Student: The target is the cell shape determination protein CcmA, from the Bacteroidota/Chlorobiota group: MSIITAGTICEGKLRSPGSIRIEGRIVGEIVAAQTVSIGSSGEVEGNVSAKTVTVGGKVSGGVLAQEKLVFESKAVVRGDVRAAKLVIDEGALFDGKCIMSDSKGMPSQIGSEVKPDLRRPDQK

The starting design is a 64-residue minibinder: GKRRRIETDRLPDGRTSTLEIIYELDSNGEYVYSFRFLNGSAPSRYEFEPPDPKSPDLEVRLIR

A model of the two together, with the target as the first chain:
Amino acid sequence: MSIITAGTICEGKLRSPGSIRIEGRIVGEIVAAQTVSIGSSGEVEGNVSAKTVTVGGKVSGGVLAQEKLVFESKAVVRGDVRAAKLVIDEGALFDGKCIMSDSKGMPSQIGSEVKPDLRRPDQK
Amino acid sequence: GKRRRIETDRLPDGRTSTLEIIYELDSNGEYVYSFRFLNGSAPSRYEFEPPDPKSPDLEVRLIR
Repeated sequence: MSIITAGTICEGKLRSPGSIRIEGRIVGEIVAAQTVSIGSSGEVEGNVSAKTVTVGGKVSGGVLAQEKLVFESKAVVRGDVRAAKLVIDEGALFDGKCIMSDSKGMPSQIGSEVKPDLRRPDQK
Repeated sequence: GKRRRIETDRLPDGRTSTLEIIYELDSNGEYVYSFRFLNGSAPSRYEFEPPDPKSPDLEVRLIR
């Protein structure tokens, strides 16, 4: 298990063959083979991928939880997620879209159309 | 097309929980869901999972 403690700021890619606990601030990508757990002090800007993701803090970006995604009571999640099971605990705030699937597909841009279509096919 | 489902539940403390689920089929053949609680945050614990891989009907459980 890898632990990013409160007060730590990391920019880049964080990759683990096991599990990652985040109490600090991450800007970039987080990939764990097992579990990513974002504590109440944790903040993530970017994408998170694991079998199980538990969010107790802030996430802005995409989340892929192949098996289970849990938003704990203080979670604030903005962005789009993919999970086979989603749990939203009392008090959690989720602003985004969810695909309920155990698909192995990485959500490269879940529900986002910003890049392809500011040029909408038909506006007339 | 887009479909809309409203869940209304009475909580143990007498409050009413209203959850709006908007769902539609995306270009990959997967259902995409938007969840909206009346006050922005969940008033109780909710669990979501599809009961059938081919069905858009989520199983929604309110946990006391």

Where do they meet?

Tutor: Binder strands 3 and 4 pair with the target backbone at Cys98, Leu86 and Ile88. The site offers hydrophobic side chains, including Leu86, Phe94 and Met100, bordered by charged ones such as Arg82, Lys85 and Asp89. Every structure and outcome here is a model's prediction, with no laboratory measurement behind it.

Student: The first round is p.Glu30Thr/p.Phe35Val/p.Phe37Val. Binder Glu30 forms a salt bridge with target Arg82 and touches Ile99; Phe35 rests on target Leu86, Phe94 and Cys98, and Phe37 on Ile88. Should these mutations go into affinity maturation?

Tutor: No; predicted binding falls sharply, and no reliable pose emerges. Shrinking both rings probably leaves hydrophobic surface uncovered, while threonine cannot replace the charge.

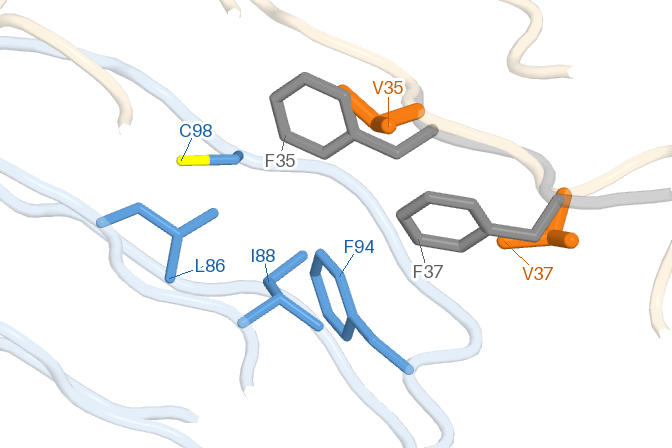
Binder p.Phe35Val/p.Phe37Val overlaid on the earlier pose near target Leu86, Ile88, Phe94 and Cys98, with old side chains gray, new ones orange and target residues blue. Here and below, any dashes link polar atoms that lie close in one sampled model; the text follows the consensus of the predictions, so the two can differ.

Student: Binder Tyr31 grazes target Cys98 through Met100, while Pro50 and Leu58 lean on Met100. Does p.Tyr31Leu/p.Pro50Gly/p.Leu58Trp make the binder stick better?

Tutor: No, modelled binding gets worse. The pose is uncertain, but glycine may loosen the loop, and tryptophan may crowd Met100.

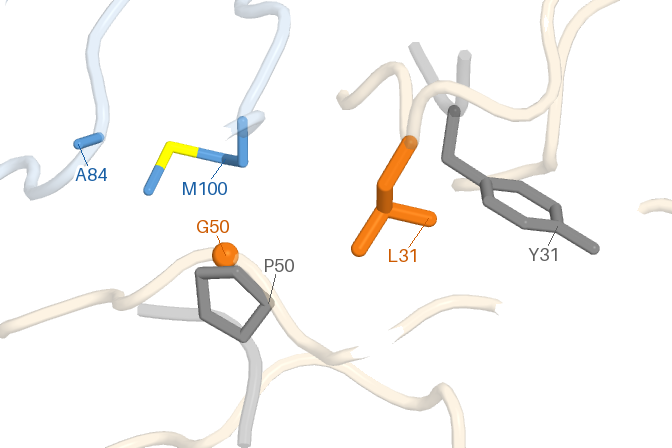
Binder p.Tyr31Leu/p.Pro50Gly with target Ala84 and Met100.

Student: Binder loop residue Pro43 and strand residue Arg15 only brush target Glu90. Gain, loss or no change from p.Arg15Lys/p.Pro43His?

Tutor: A predicted loss, with no dependable pose. Such faint starting contacts do not explain it.

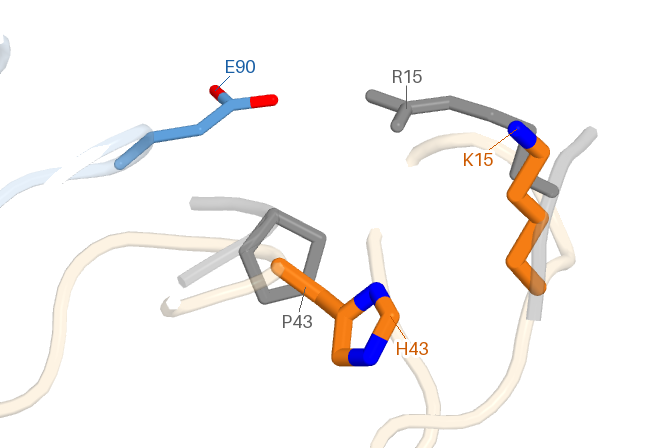
Binder p.Arg15Lys/p.Pro43His with target Glu90.

Student: Binder Val32 lies against target Lys97 and Ile99, Phe37 against Ile88, and Leu58 against Met100. What would you anticipate from p.Val32Ile/p.Phe37Pro/p.Leu58Ile?

Tutor: A steep predicted decline, without a convincing pose. Proline is my main suspect: it removes the ring and a backbone NH, probably disrupting strand 3.

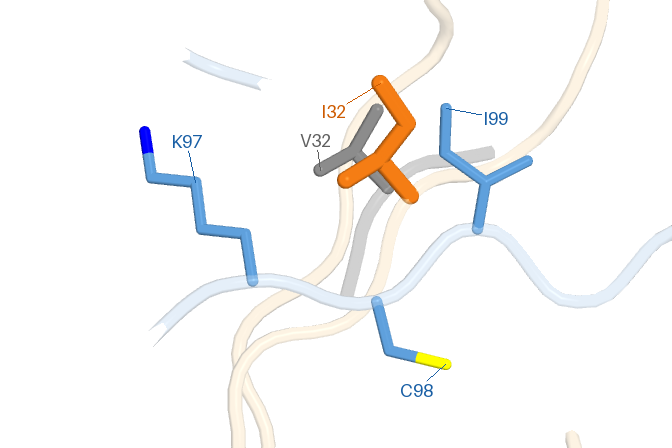
Binder p.Val32Ile overlaid on the earlier pose near target Lys97, Cys98 and Ile99.

Student: Binder Glu30 pairs with target Arg82, and Tyr46 bonds backbone to backbone with Ile88. Claim: p.Glu30Trp/p.Tyr46Phe binds about as well as the working design. True or false?

Tutor: False; it is expected to bind worse, and its placement is unclear. Phenylalanine can still make backbone bonds, so I suspect the missing charge or added bulk at position 30.

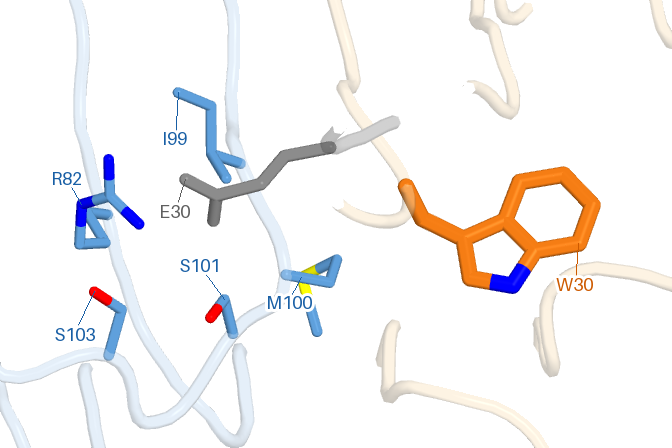
Binder p.Glu30Trp overlaid on the earlier pose near target Arg82, Ile99 and Met100.

Student: Characterise p.Gly40Phe/p.Pro43Ile/p.Glu47Gln. Binder Gly40 skims target Ala92 and Leu93, Pro43 skims Glu90, and Glu47 bridges to Lys85 while touching Val87.

Tutor: Strongly unfavourable in the prediction, with no settled pose. Two bulky replacements may distort the loop. Glutamine also gives up a charge, but these effects cannot be separated.

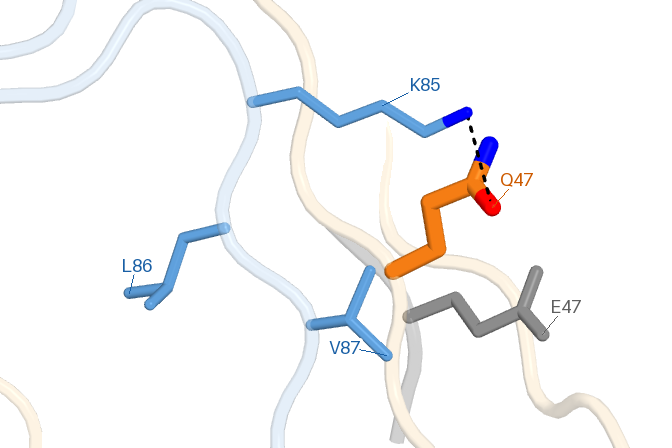
Binder p.Glu47Gln with target Lys85, Leu86 and Val87.

Student: Should p.Tyr31Ile/p.Glu47Tyr go forward? Binder Tyr31 is marginal beside target Cys98 through Met100, and Glu47 contacts Lys85 and Val87.

Tutor: Optional; predicted binding is about the same, so the starting sequence remains the working design. Ile31 stays marginal, and Tyr47 keeps Val87 but loses the salt bridge. Binder Leu58 leaves Met100, while new bridges join binder Glu24 to target Lys97 and binder Arg45 to target Asp89. These may compensate, and the Lys85 bridge seems dispensable.

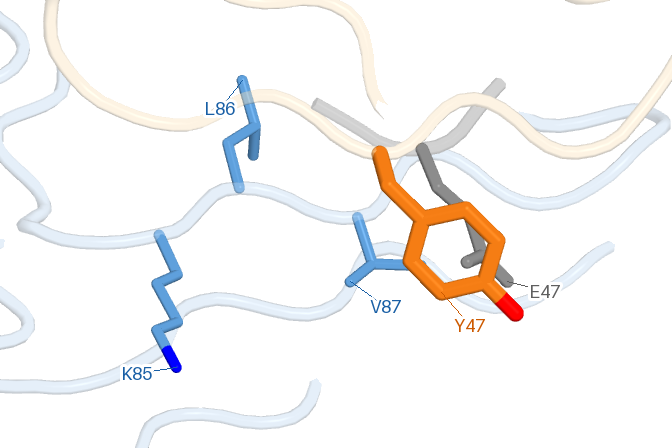
Binder p.Glu47Tyr with target Lys85, Leu86 and Val87.

Student: Does p.Val32Asp/p.Ser44Arg/p.Arg45Tyr help? Binder Val32 touches target Lys97 and Ile99, Ser44 lightly meets Ile88 through Glu90, and Arg45 lies over Val87 and Asp89.

Tutor: No, computed binding worsens, and the pose is unresolved. Aspartate suits a strand and a hydrophobic neighbour poorly, and tyrosine removes a positive charge beside Asp89; either could matter.

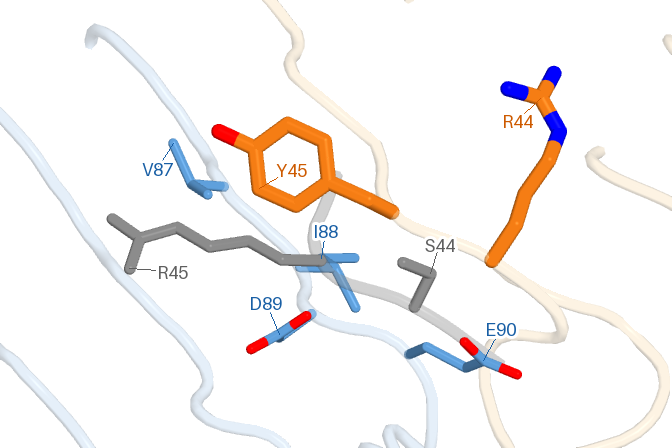
Binder p.Ser44Arg/p.Arg45Tyr with target Val87 through Glu90.

Student: Gain, loss or no change from p.Glu30Ser/p.Arg45Ile? Binder Glu30 meets target Arg82 and Ile99; Arg45 meets Val87 and Asp89.

Tutor: A large predicted loss, with no trustworthy pose. Both mutations remove a long side chain facing an opposite charge, which plausibly weakens both strands' hold.

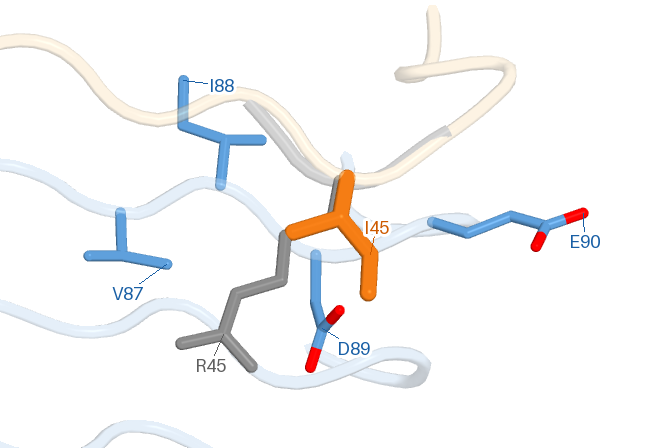
Binder p.Arg45Ile overlaid on the earlier pose near target Val87 through Glu90.

Student: What would you expect from p.Gly40Pro/p.Phe48Ile/p.Pro50Gln? Binder Gly40 is just within reach of target Ala92 and Leu93. Phe48 pairs with the Leu86 backbone and touches Leu86 and Ile88, and Pro50 touches Met100.

Tutor: A predicted improvement, and this becomes the working design. The pose shifts. Ile48 keeps its Leu86 contacts but trades Ile88 for Met100, Gln50 hydrogen-bonds to the target's Ser101 backbone, and Pro40 brushes Glu90. Binder Phe35 gains Met100 and Phe37 gains Asp89 and Glu90, while Ser41 and Ala42 release target Gly91 and Ala92. The new packing and hydrogen bond probably outweigh those losses, though no single mutation can be credited.

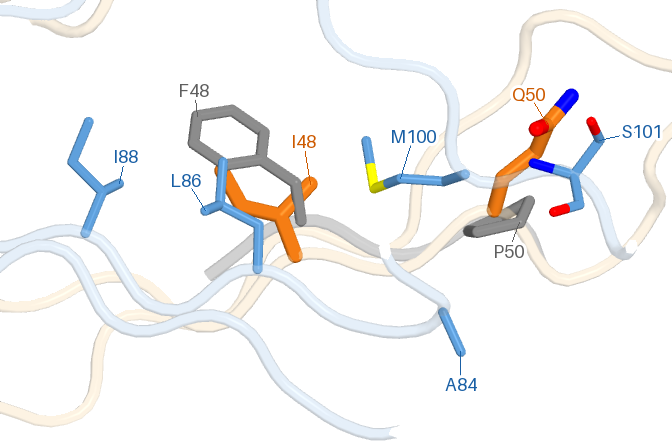
Binder p.Phe48Ile/p.Pro50Gln with target Leu86, Ile88, Met100 and Ser101.

Student: Binder Leu58 rests on target Met100, and Arg64 has no lasting partner. Claim: p.Leu58Arg/p.Arg64Tyr leaves binding about equal. True or false?

Tutor: False; predicted binding is far worse, and no clear pose survives. A charge probably fits poorly against the hydrophobic methionine, though position 64 could contribute.

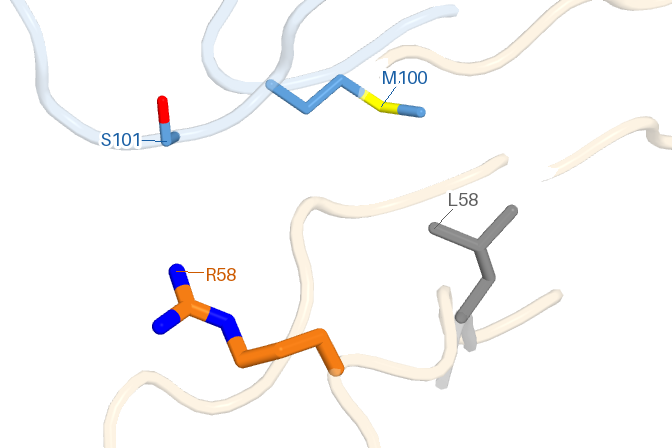
Binder p.Leu58Arg overlaid on the earlier pose near target Met100 and Ser101.

Student: Characterise p.Asp26Asn/p.Ser27Glu/p.Pro43Gly. Binder Asp26 grazes target Ile99, while Ser27 and now Pro43 make no consistent contact.

Tutor: Strongly favourable in the model, so all three enter the working design. Asn26 still grazes Ile99 and Glu27 stays clear, but Gly43's backbone hydrogen-bonds to target Glu90. Glycine offers flexibility and an NH that proline lacks, which may let the loop settle there. Its share of the gain is not isolated.

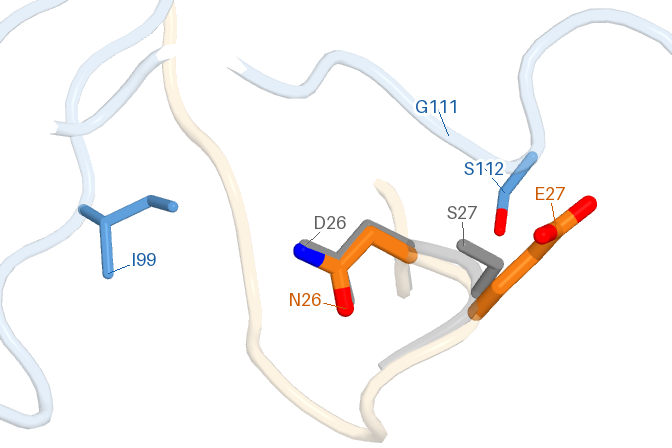
Binder p.Asp26Asn/p.Ser27Glu near target Ile99, Gly111 and Ser112, with the old binder overlaid on the new pose.

Student: Should p.Lys2Arg/p.Ser44Val go forward? Binder Lys2 sits near the like charge of target Lys97, and Ser44 hydrogen-bonds through its backbone to Glu90.

Tutor: No; it seems to undermine predicted binding. Arg2 has no stable contact, Val44 retains only the backbone-to-backbone bond, and a bridge from binder Arg64 to target Asp89 disappears. Branched valine may hinder the loop's fit around Glu90.

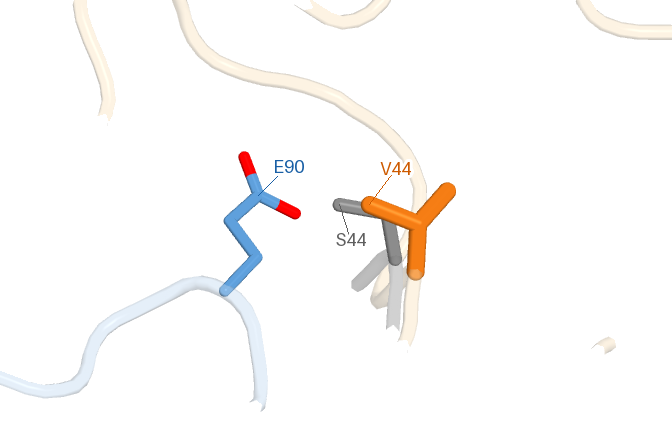
Binder p.Ser44Val with target Glu90.

Student: Binder Glu24 only just reaches target Lys97; Tyr33 pairs with the Cys98 backbone and covers Met100. Does p.Glu24Asp/p.Tyr33Glu tighten binding?

Tutor: No, modelled binding is much worse. Asp24 loses contact, and Glu33 keeps the backbone bond but leaves Met100. Binder Leu58 also leaves Met100, Glu30 leaves Ile99, and Gln50 swaps its Ser101 bond for Met100 contact. Replacing the ring with a charge probably unsettles this whole cluster.

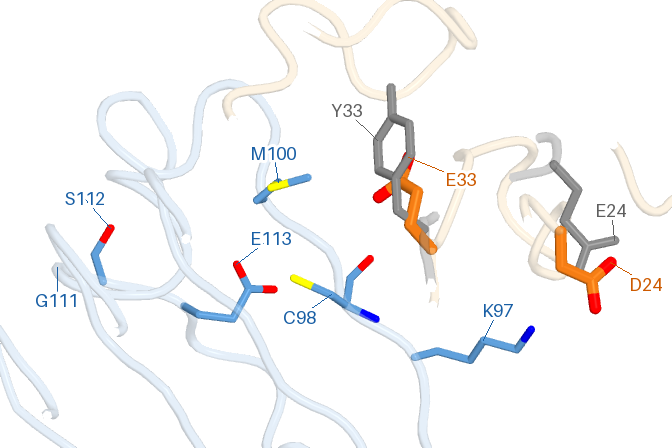
Binder p.Glu24Asp/p.Tyr33Glu with target Lys97, Cys98 and Met100.

Student: Gain, loss or no change from p.Glu27Lys/p.Phe37His? Binder Glu27 has no regular partner, and Phe37 spans target Ile88, Asp89 and Glu90.

Tutor: A computed loss. Lys27 stays clear, and His37 holds only Glu90. Binder Phe35 picks up Ile88, but Ser41 loses a bond to Glu90 and Glu47 leaves Val87. The smaller, more polar ring probably covers this surface less well.

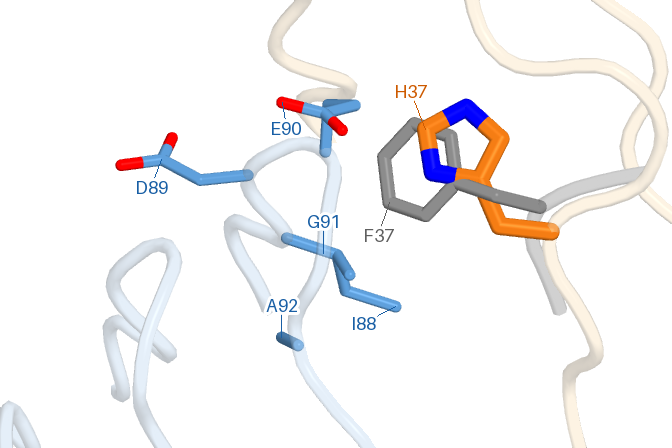
Binder p.Phe37His with target Ile88 through Ala92.

Student: Neither Glu7, in binder strand 1, nor loop residue Pro12 contacts the target steadily. What would you anticipate from p.Glu7His/p.Pro12Ser?

Tutor: A predicted improvement, and both join the working design. Neither new residue engages the target. Binder Lys2 no longer sits by target Lys97, but the Arg64 bridge to Asp89 also goes. The contacts give no clear explanation; the effect may be indirect.

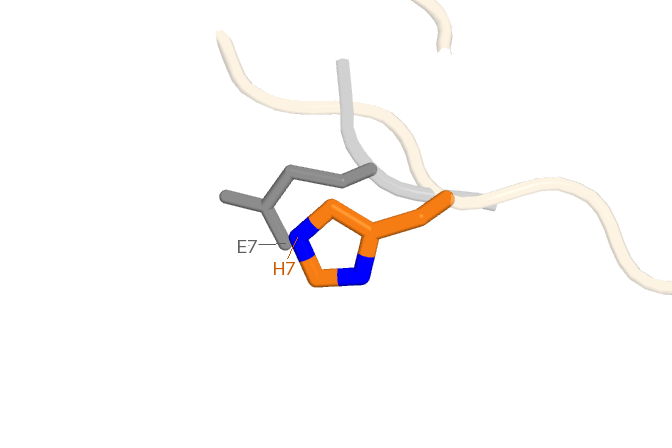
Binder p.Glu7His, with no target residue close enough to draw.

Student: Binder Ala42 brushes target Glu90, Tyr46 pairs with the Ile88 backbone, and Glu49 lies against Lys85. Claim: p.Ala42Val/p.Tyr46Asn/p.Glu49Ser binds about as well as the working design. True or false?

Tutor: False; it is predicted to bind worse. Val42 and Asn46 keep the old contacts, while Ser49 leaves Lys85 and only skims Ala84 and Met100. Binder Ile48 gains Ile88, but Gln50 and Pro53 lose their Ser101 contacts, Leu58 loses Met100, and Lys2 again nears Lys97. The end of strand 4 and the following loop probably sit less snugly.

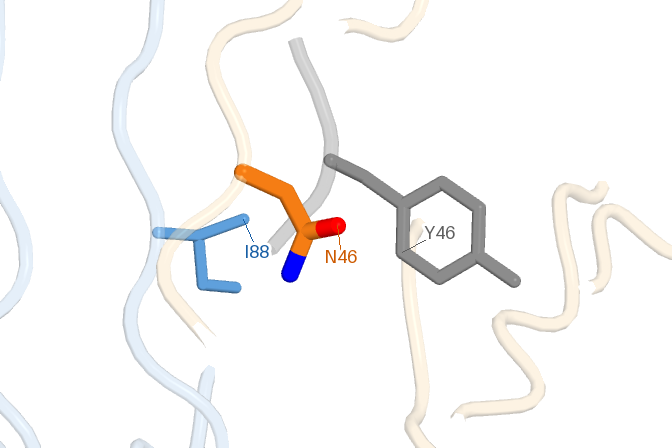
Binder p.Tyr46Asn with target Ile88.

Student: Which design comes out best overall?

Tutor: The one carrying p.Gly40Pro/p.Phe48Ile/p.Pro50Gln, p.Asp26Asn/p.Ser27Glu/p.Pro43Gly and p.Glu7His/p.Pro12Ser. It is predicted to bind far better than the start, with a confidently modelled interface: GKRRRIHTDRLSDGRTSTLEIIYELNENGEYVYSFRFLNPSAGSRYEIEQPDPKSPDLEVRLIR

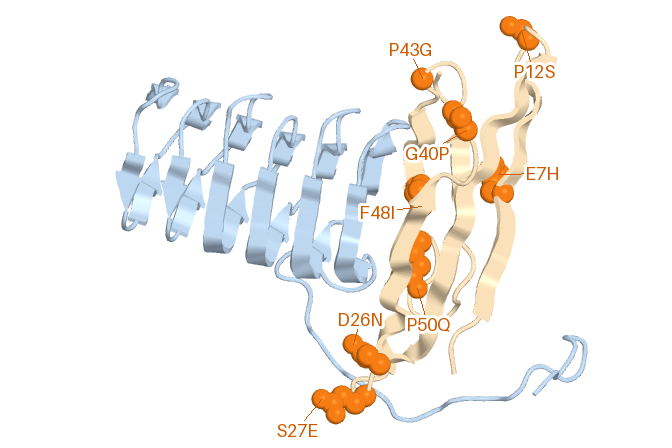
The whole final complex, target pale blue and binder pale orange, with side chains that differ from the start as orange spheres.

Student: So what does this target want from a binder?

Tutor: The predictions favor two paired strands, with binder Tyr33 bonded to target Cys98, and Tyr46 and Ile48 to Ile88 and Leu86. They favor aromatic rings at binder positions 33, 35 and 37, with Val32, Ile48 and Leu58 completing the hydrophobic cover, especially around target Met100.

Around that core, they favor binder Glu30 facing target Arg82 and Arg45 facing Asp89. Binder Glu24 also bridges to Lys97, while position 47 appears to tolerate tyrosine. In the binder loops, small residues such as Ser41, Gly43 and Ser44 suit target Glu90, and Gln50 supplies a hydrogen bond to Ser101.

They disfavor shrinking the rings, placing charges against Met100, putting proline in strand 3, or adding bulk at positions 43 and 44. Because every round combines mutations, each preference for a single position remains an inference.